# Antibody Fv variants against a Haloferax MarR family transcriptional regulator

Target, a MarR family transcriptional regulator from Haloferax (possibly a single domain): MTPEQGGHTPLSPRAKQAFEHLQPIIDEYESGMPVTDARQQLQSADQDPDAVDELLNKGYLYEVEGRVYVT

Starting Fv, with heavy (H:) and light (L:) chains each numbered sequentially: VH: QVQLQQSGPRLVRPSQTLSLTCAISGDSIDSNFSAWSWIRQSPSRGLEWLGRTALRFEWTNDYAVSVKSRITVNPDTSRNQFTLQLNSVTPEDTALYYCARLVHDANRPGPSFDYWGQGTLVTVSS VL: QSALTQPASVSGSPGQSITISCTGTSSDAGRSALVSWYQQHPDKAPKVLLYEATKRPSGVSSRFSGSKSGNTASLTISGLQAEDQADYHCSSLIGGGRIVFGGGTKLTVL

Co-folded model of the target and the binder:
């Protein structure tokens, strides 16, 4: 039996690194960062652009109409 | 079903600290799909978002510019609750204070405030 | 002083449709896509009606619908009923995880 919903879903090391890189950039966007730009930012920083998918799946980022947000 | 239960004093003197508590049942405060928020309402200003705490890697906070220098929102995972502290209050801080959950996943409408506390009317008066 | 502008009041008769606008200062279409709407009856906490501008949570009547265009989101209430008399608030998620609310709209059903 598991406790009630809770606990922070852990990130892989690559996804944690990606979030730390992306979060300040996303915070500068008034209307969300295009997801393609987010992937390009990671690629330009020698990180894995697919880390965006883990961040979305685990709720660290939210995507609407091709743009990502931090909630 | 998620419920948010507020508690705290209703009268605070100017220059003191306003402190309120929001206890959560039916959800865990450390859920990564939720942000735990304080919102106040007054006749002159309507609904005013004050700030929130959320667990991502670590507990992170974000606050409205208008109160940023005076506000702290603290999680308490052991009691499954979070608090508001608003320092150096003035009569302009008189308002109905709400806690609320902001959520964004397939099972919860979002990003939106889907559960609210009942509200605490706080009067700041000598 | 809100970054989201709503009309202060609207009115309608039972059975009519009314629309409440919520306009931000940005013309970016993505901004209005994150608008959510809340109904608030007197002495009650707000209740969510819509999220992502147009989506309706389970349990909310289909008489409530939303739309967006540019930096404006709109809430439409069709088949107006006496119990729709309430305050209506819009909000939007903005950068840094911050939220802004509109000034609110008082709906009177005559």
């Amino acid at each position: 039996m598991t406790p009630e919903q809770g606990g922070h879903t852990p990130l892989s090391p690559r996804a944690k690194q990606a979030f730390e890189h992306l979060q300040p950039i996303i915070d500068e966007y008034e209307s969300g960062m295009p997801v393609t730009d987010a992937r390009q930012q990671l690629q330009s920083a020698d990180q894995d652009p697919d880390a965006v998918d883990e961040l979305l799946n685990k709720g660290y980022l939210y995507e609407v109409e091709g743009r990502v947000y931090v909630t | 079903q998620v419920q948010l239960q507020q508690s705290g004093p209703r009268l605070v003197r100017p220059s003191q600290t306003l402190s309120l508590t929001c206890a959560i049942s039916g959800d865990s405060i450390d859920s990564n799909f939720s942000a735990w928020s304080w919102i106040r309402q007054s006749p002159s200003r309507g609904l005013e978002w004050l700030g929130r705490t959320a667990l991502r890697f670590e507990w992170t906070n974000d606050y409205a510019v208008s109160v940023k220098s005076r506000i702290t929102v603290n999680p308490d995972t052991s009691r499954n609750q979070f608090t508001l502290q608003l320092n150096s209050v003035t009569p302009e801080d008189t308002a109905l204070y709400y806690c609320a959950r902001l959520v964004h996943d397939a099972n919860r409408p979002g990003p939106s405030f889907d559960y609210w506390g009942q509200g605490t009317l706080v009067t700041v008066s000598s | 002083q809100s970054a989201l502008t709503q009309p202060a009041s609207v009115s309608g008769s039972p059975g009519q449709s009314i629309t409440i606008s919520c306009t931000g200062t940005s013309s970016d279409a993505g901004r209005s896509a994150l608008v959510s709407w809340y109904q608030q009856h007197p002495d009650k906490a707000p209740k969510v009606l819509l999220y992502e501008a147009t989506k309706r949570p389970s349990g909310v009547s289909s008489r409530f619908s939303g739309s967006k265009s540019g930096n404006t989101a709109s809430l439409t209430i069709s088949g107006l009923q006496a119990e729709d008399q309430a305050d209506y608030h819009c909000s939007s998620l903005i950068g840094g995880g911050r939220i802004v609310f509109g000034g609110g709209t008082k709906l009177t059903v005559l």

All structures and binding effects described here are computed predictions, not experimental measurements.

## H:R108Q

Against the target, the H:R108Q variant is predicted to perform on par with the starting Fv, which remains the working design. H:Arg108 in CDR-H3 has no stable target partner, and glutamine only grazes target Gln5. The positive charge seems to contribute little in this design.

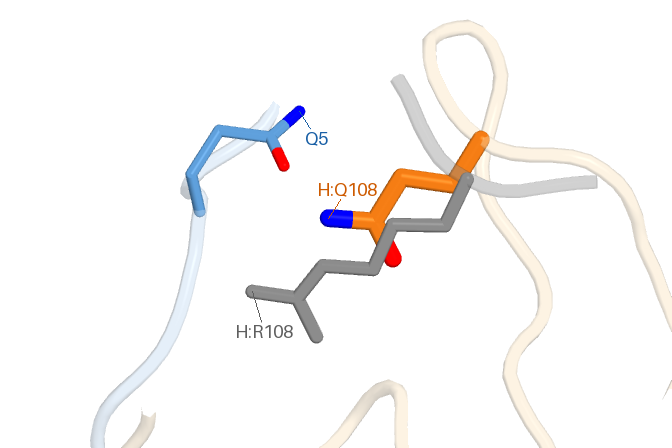
H:R108Q near target Gln5, with the old side chain gray, the new one orange and the target blue. The close-ups each come from a single predicted structure, whose polar contacts are dashed; some don't hold up in repeat predictions, and the text doesn't count them.

## H:R56T and L:L93F

In terms of predicted binding, H:R56T with L:L93F makes the binder inferior to the working design. H:Arg56 in CDR-H2 lies against target Tyr60 and hydrogen-bonds to Thr71, while its backbone bonds to His8 and Tyr60. L:Leu93 in CDR-L3 touches target Tyr69. The variant cannot be placed reliably on the target, so its contacts are unknown, and neither substitution can be blamed alone.

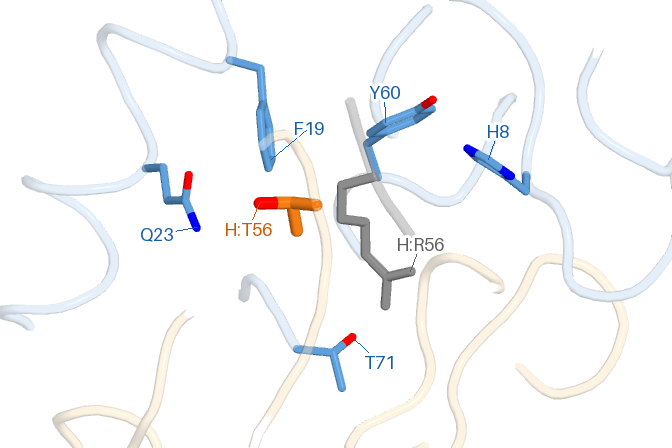
H:R56T with target His8, Phe19, Gln23, Tyr60 and Thr71.

## H:R56F

With H:R56F in place, the binder is expected to underperform the working design. Phenylalanine rests against target Phe19, Tyr60 and Thr71, but the hydrogen bonds of H:Arg56 are gone. Aromatic packing apparently cannot replace a long side chain with a polar tip.

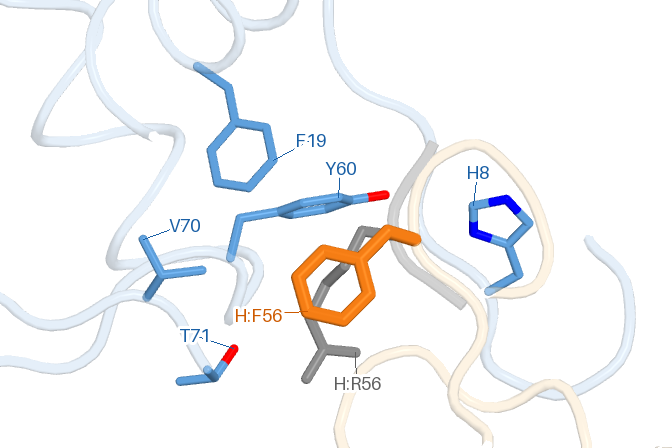
H:R56F with target His8, Phe19, Tyr60 and Thr71.

## H:R56F and H:H104L

For H:R56F with H:H104L, the computed call is worse binding. H:His104 in CDR-H3 contacts target Tyr62 and hydrogen-bonds to Thr71 and the Gly59 backbone. Both substitutions remove polar groups facing Thr71, a plausible cost, although there is no trustworthy model of the new complex to confirm it.

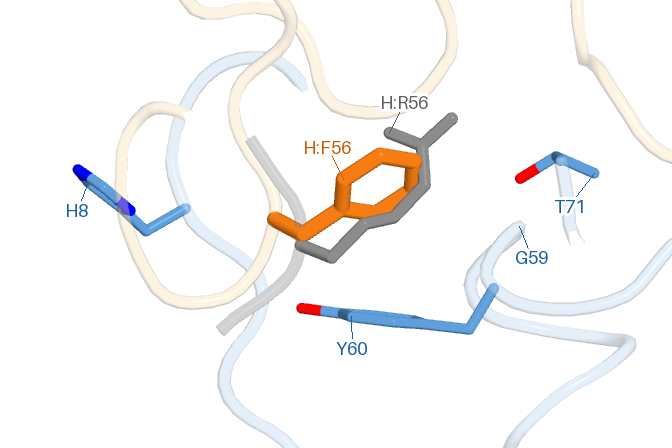
H:R56F with target His8, Gly59, Tyr60 and Thr71.

## H:R56S

If H:R56S is introduced, the predicted verdict for binding is impairment. The binding geometry is uncertain, but serine is probably too short to cover target Tyr60 and reach Thr71 as arginine does. Polarity alone seems insufficient here.

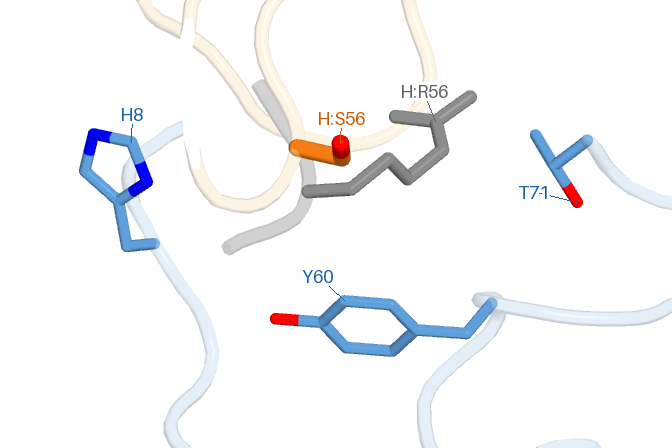
H:R56S with target His8, Tyr60 and Thr71.

## H:S28H

The H:S28H variant is modelled as performing about as well as the working design. H:Ser28 in CDR-H1 only brushes target Gly7, whereas the larger histidine lies against Gln5 and Gly6. Elsewhere, H:Arg56 gains target Phe19 and H:Phe57 loses Leu11. The added contact near the target's N-terminus brings no evident net benefit, and serine stays.

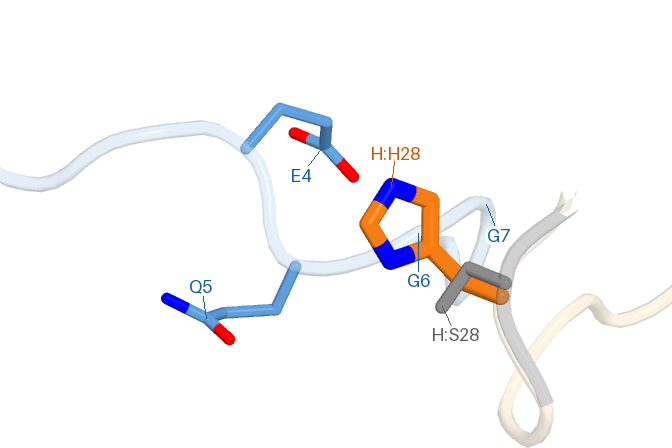
H:S28H beside target Glu4, Gln5, Gly6 and Gly7.

## H:S31T and H:N32D

In predicted binding, H:S31T with H:N32D leaves the binder level with the working design. H:Thr31 gives up serine's faint contact with target Gly6 and Gly7. H:Asn32 hydrogen-bonds to target Thr9 and the Lys58 backbone; aspartate keeps the Thr9 bond but uses the backbones of His8 and Thr9 instead. L:Arg31 gains a bond to the target Glu30 backbone, while H:Arg56 loses its bonds to Thr71. These changes may offset one another, and neither substitution is kept.

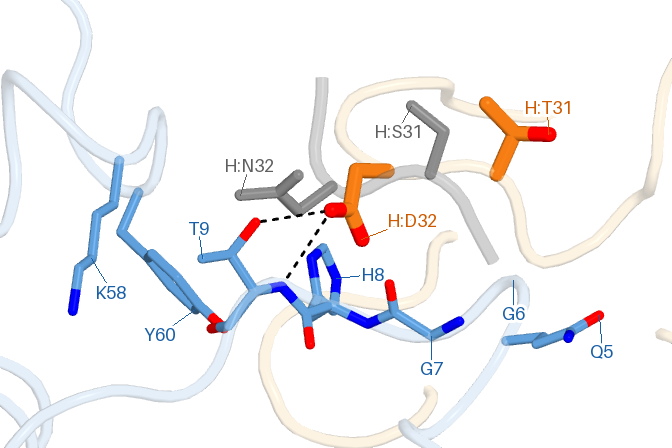
H:S31T and H:N32D with target Gly6, Gly7, His8, Thr9 and Lys58.

## H:P111M

With H:P111M in place, the binder is predicted to outperform the working design. H:Pro111 in CDR-H3 touches only target Tyr62, while methionine also reaches Thr71, and H:His104 gives up its Tyr62 contact. A longer, flexible, nonpolar side chain probably fills this space more fully. H:P111M joins the working design.

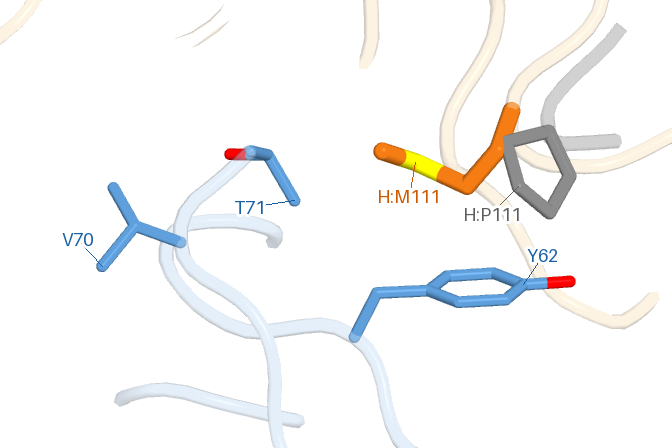
H:P111M with target Tyr62, Val70 and Thr71.

## H:F33P

For H:F33P, the computed call is no real difference. H:Phe33 in CDR-H1 covers target Lys58 and Gly59, and proline retains only Gly59. H:Asp30 also loses its backbone bond to target His8, and H:Asn32 loses contacts with Thr9. The contacts do not explain why these losses are tolerated. Phenylalanine stays.

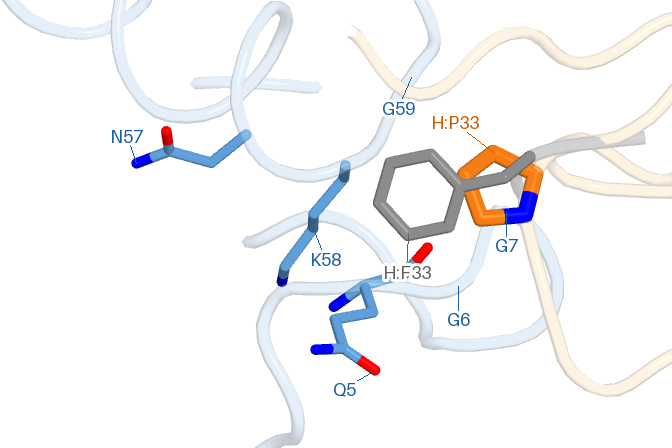
H:F33P with target Gln5 to Gly7 and Asn57 to Gly59.

## H:H104L and H:M111F

If H:H104L and H:M111F are introduced, binding is expected to be impaired. The partners are unchanged: H:Leu104 still meets target Thr71, and H:Phe111 meets Tyr62 and Thr71. Losing histidine's polarity or replacing methionine with a rigid ring could be responsible, but the contacts do not settle this.

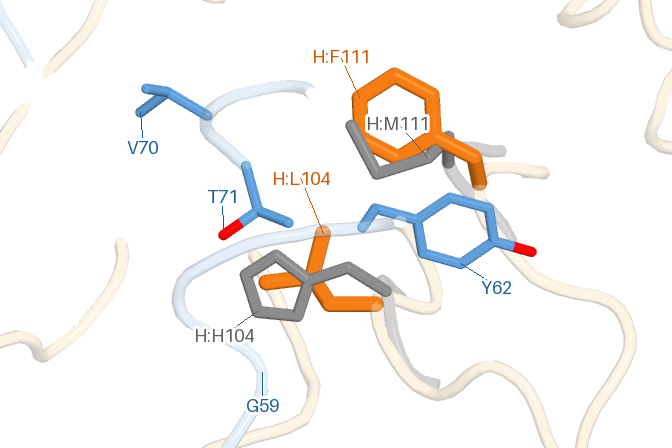
H:H104L and H:M111F with target Gly59, Tyr62, Val70 and Thr71.

## H:S31I

Against the target, the H:S31I variant is predicted to perform worse than the working design. Serine and isoleucine both merely skim the target around Gly7. However, H:Asp30 and H:Asn32 lose hydrogen bonds to the backbones of target His8 and Thr9, and L:Asp28 approaches the like-charged target Glu30. The bulky side chain may disturb CDR-H1, but H:F33P loses the same bonds without penalty, so this explanation is incomplete.

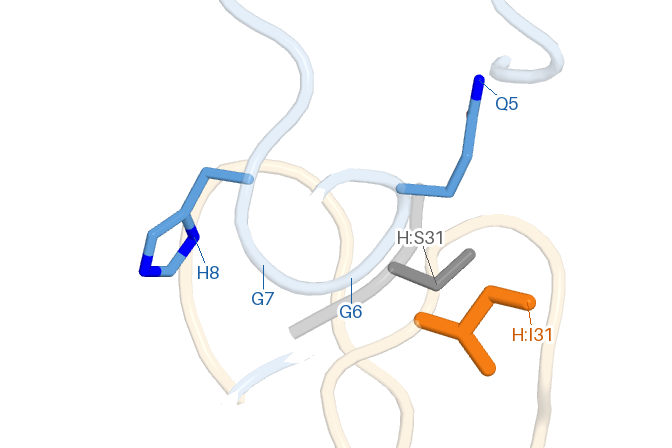
H:S31I beside target Gln5, Gly6, Gly7 and His8.

## H:F33P and H:R52I

In terms of modelled binding, H:F33P with H:R52I makes the binder far inferior to the working design. H:Arg52 in CDR-H2 hydrogen-bonds to the backbone of target Thr71, whereas isoleucine finds no lasting contact. H:Pro33 loses target Lys58 and hardly reaches Gly59, and H:Asn32 loses its bond to the Thr9 backbone. Because H:F33P alone is tolerated, removing H:Arg52 is the likely cause, by itself or in combination with the proline.

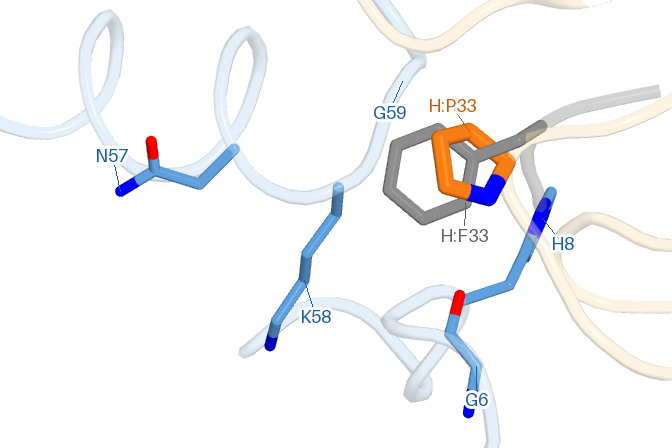
H:F33P with target Gly6, His8, Asn57, Lys58 and Gly59.

## L:S27T

With L:S27T in place, the binder is expected to match the working design. L:Ser27 in CDR-L1 grazes target Glu30, and threonine has no consistent partner. Backbone hydrogen bonds appear from H:Arg56 to target His8 and from L:Gly30 to Tyr69, but H:Phe57 loses Leu11 and L:Asp28 nears the negative charge of Glu30. The position appears peripheral, and serine stays.

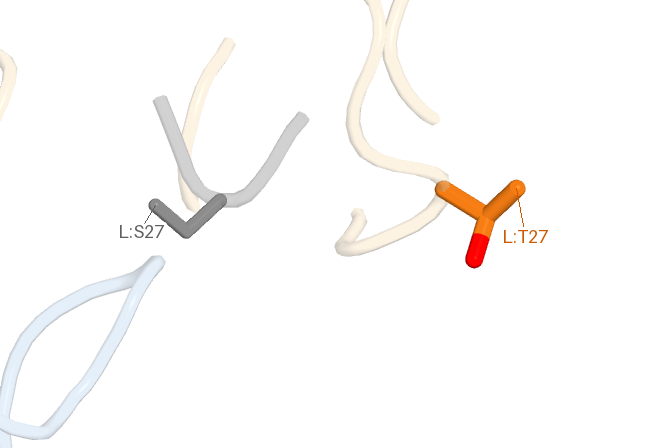
L:S27T, with the previous binder superimposed on the new pose.

## H:F57L

For H:F57L, the computed call is better binding. H:Phe57 in CDR-H2 contacts target Leu11, Lys16, Phe19 and Tyr60, while leucine concentrates on the helical residues Lys16, Phe19 and Glu20. H:Asn32 gains target Tyr60 and H:His104 regains Tyr62, although H:Asp30 loses its backbone-to-backbone bond with His8. The smaller hydrophobic side chain may fit the helix better and let nearby loops settle. H:F57L is carried forward.

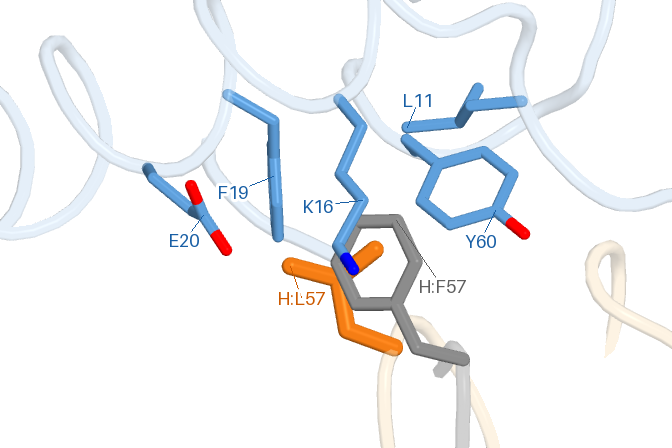
H:F57L with target Leu11, Lys16, Phe19, Glu20 and Tyr60.

## H:D30Y

If H:D30Y is introduced, the predicted verdict is essentially no change. H:Asp30 touches target His8 and bonds to it through its own backbone. Tyrosine loses that bond but still touches His8, extends over Glu4 and Gln5, and bonds to the Glu4 backbone. As with H:S28H, reaching further along the N-terminal loop seems to add little, and aspartate stays.

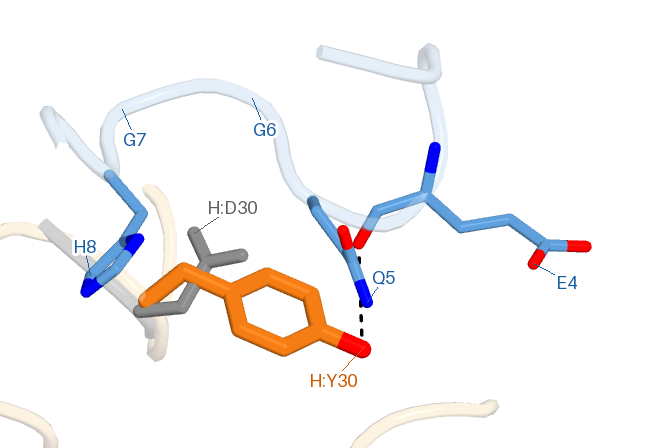
H:D30Y beside target Glu4 to His8.

## H:L55I and H:R56N

The variant carrying H:L55I and H:R56N is modelled as performing worse than the working design. H:Ile55 meets target His8 as leucine does. H:Asn56 keeps the backbone bond to His8 and lies against Phe19 and Tyr60, but no longer reaches Thr71. H:Asp30 regains its backbone pairing with target His8, while H:His104 stops packing against Gly59. Losing arginine's reach would fit the other H:Arg56 results, though H:L55I may contribute.

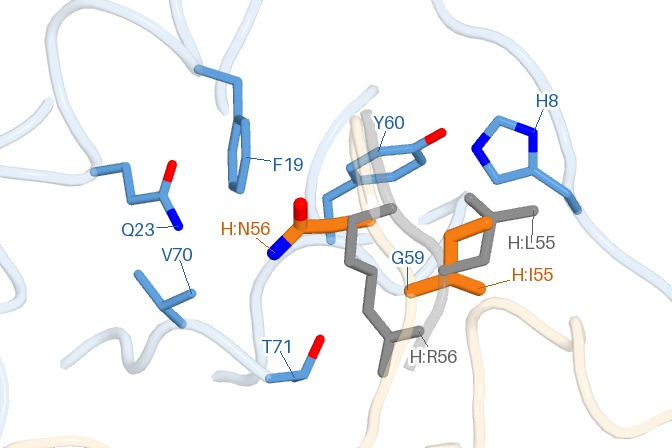
H:L55I and H:R56N with target His8, Phe19, Tyr60 and Thr71.

## H:A54L and L:L93F

In terms of predicted binding, H:A54L with L:L93F makes the binder superior to the working design. H:Ala54 in CDR-H2 has no stable contact, while leucine just reaches target Thr71. L:Phe93 keeps leucine's partner, target Tyr69, and may offer it a broader, aromatic surface. L:Ala33 gains target Val64, H:Asn32 loses Tyr60, and the contact of H:Arg56 with Thr71 shifts to a bond with that residue's backbone.

Neither substitution is tested alone, so neither can take the credit, and both are kept. The earlier poor result with L:L93F plausibly reflects the accompanying H:R56T.

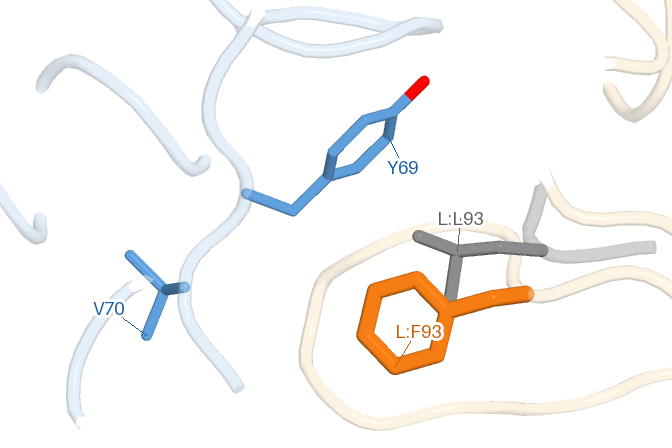
L:L93F with target Tyr69 and Val70.

## H:A54L, H:F57L, H:P111M and L:L93F together

The best design overall carries these four substitutions. It is predicted to bind far better than the starting Fv, and its interface is modelled with confidence.

Final Fv: VH: QVQLQQSGPRLVRPSQTLSLTCAISGDSIDSNFSAWSWIRQSPSRGLEWLGRTLLRLEWTNDYAVSVKSRITVNPDTSRNQFTLQLNSVTPEDTALYYCARLVHDANRPGMSFDYWGQGTLVTVSS VL: QSALTQPASVSGSPGQSITISCTGTSSDAGRSALVSWYQQHPDKAPKVLLYEATKRPSGVSSRFSGSKSGNTASLTISGLQAEDQADYHCSSFIGGGRIVFGGGTKLTVL

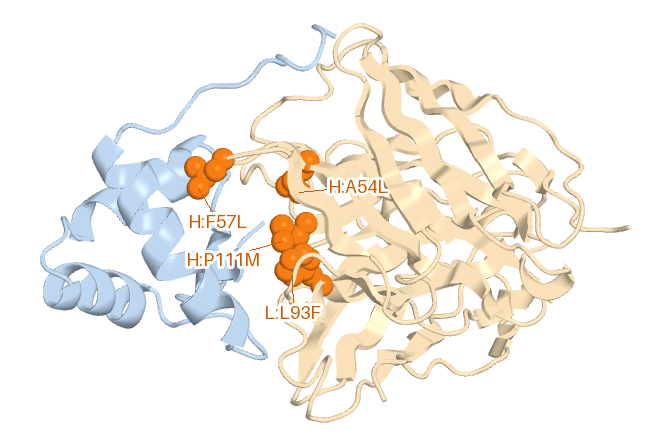
The final complex, with the target pale blue, the binder pale orange and side chains that differ from the start as orange spheres.

## What the predictions favor

Around target Thr71, the predictions favor long side chains that donate hydrogen bonds. H:Arg52 and H:Arg56 both bond to its backbone, while H:His104 lies against it and bonds to the Gly59 backbone. Every variant replacing one of these is predicted to bind worse, although only H:Arg56 is changed in isolation.

Beside this polar center, they favor hydrophobic side chains of suitable shape: leucine at H:57 against the target's Lys16, Phe19 and Glu20, and flexible methionine at H:111 against Tyr62. L:Phe93 on target Tyr69 and H:Leu54 near Thr71 are supported as a pair. The final model also uses H:Asp30 and H:Asn32 along target His8 and Thr9, L:Leu34 and L:Glu52 at Tyr62 and Val64, and a salt bridge from L:Lys68 to Glu65; those last three binder positions are untested.

The predictions argue against shorter residues or phenylalanine at H:56 and isoleucine at H:31, and, less directly, against nonpolar replacements at H:52 and H:104. Extra contact with target Glu4 to Gly6 brings no predicted gain in binding.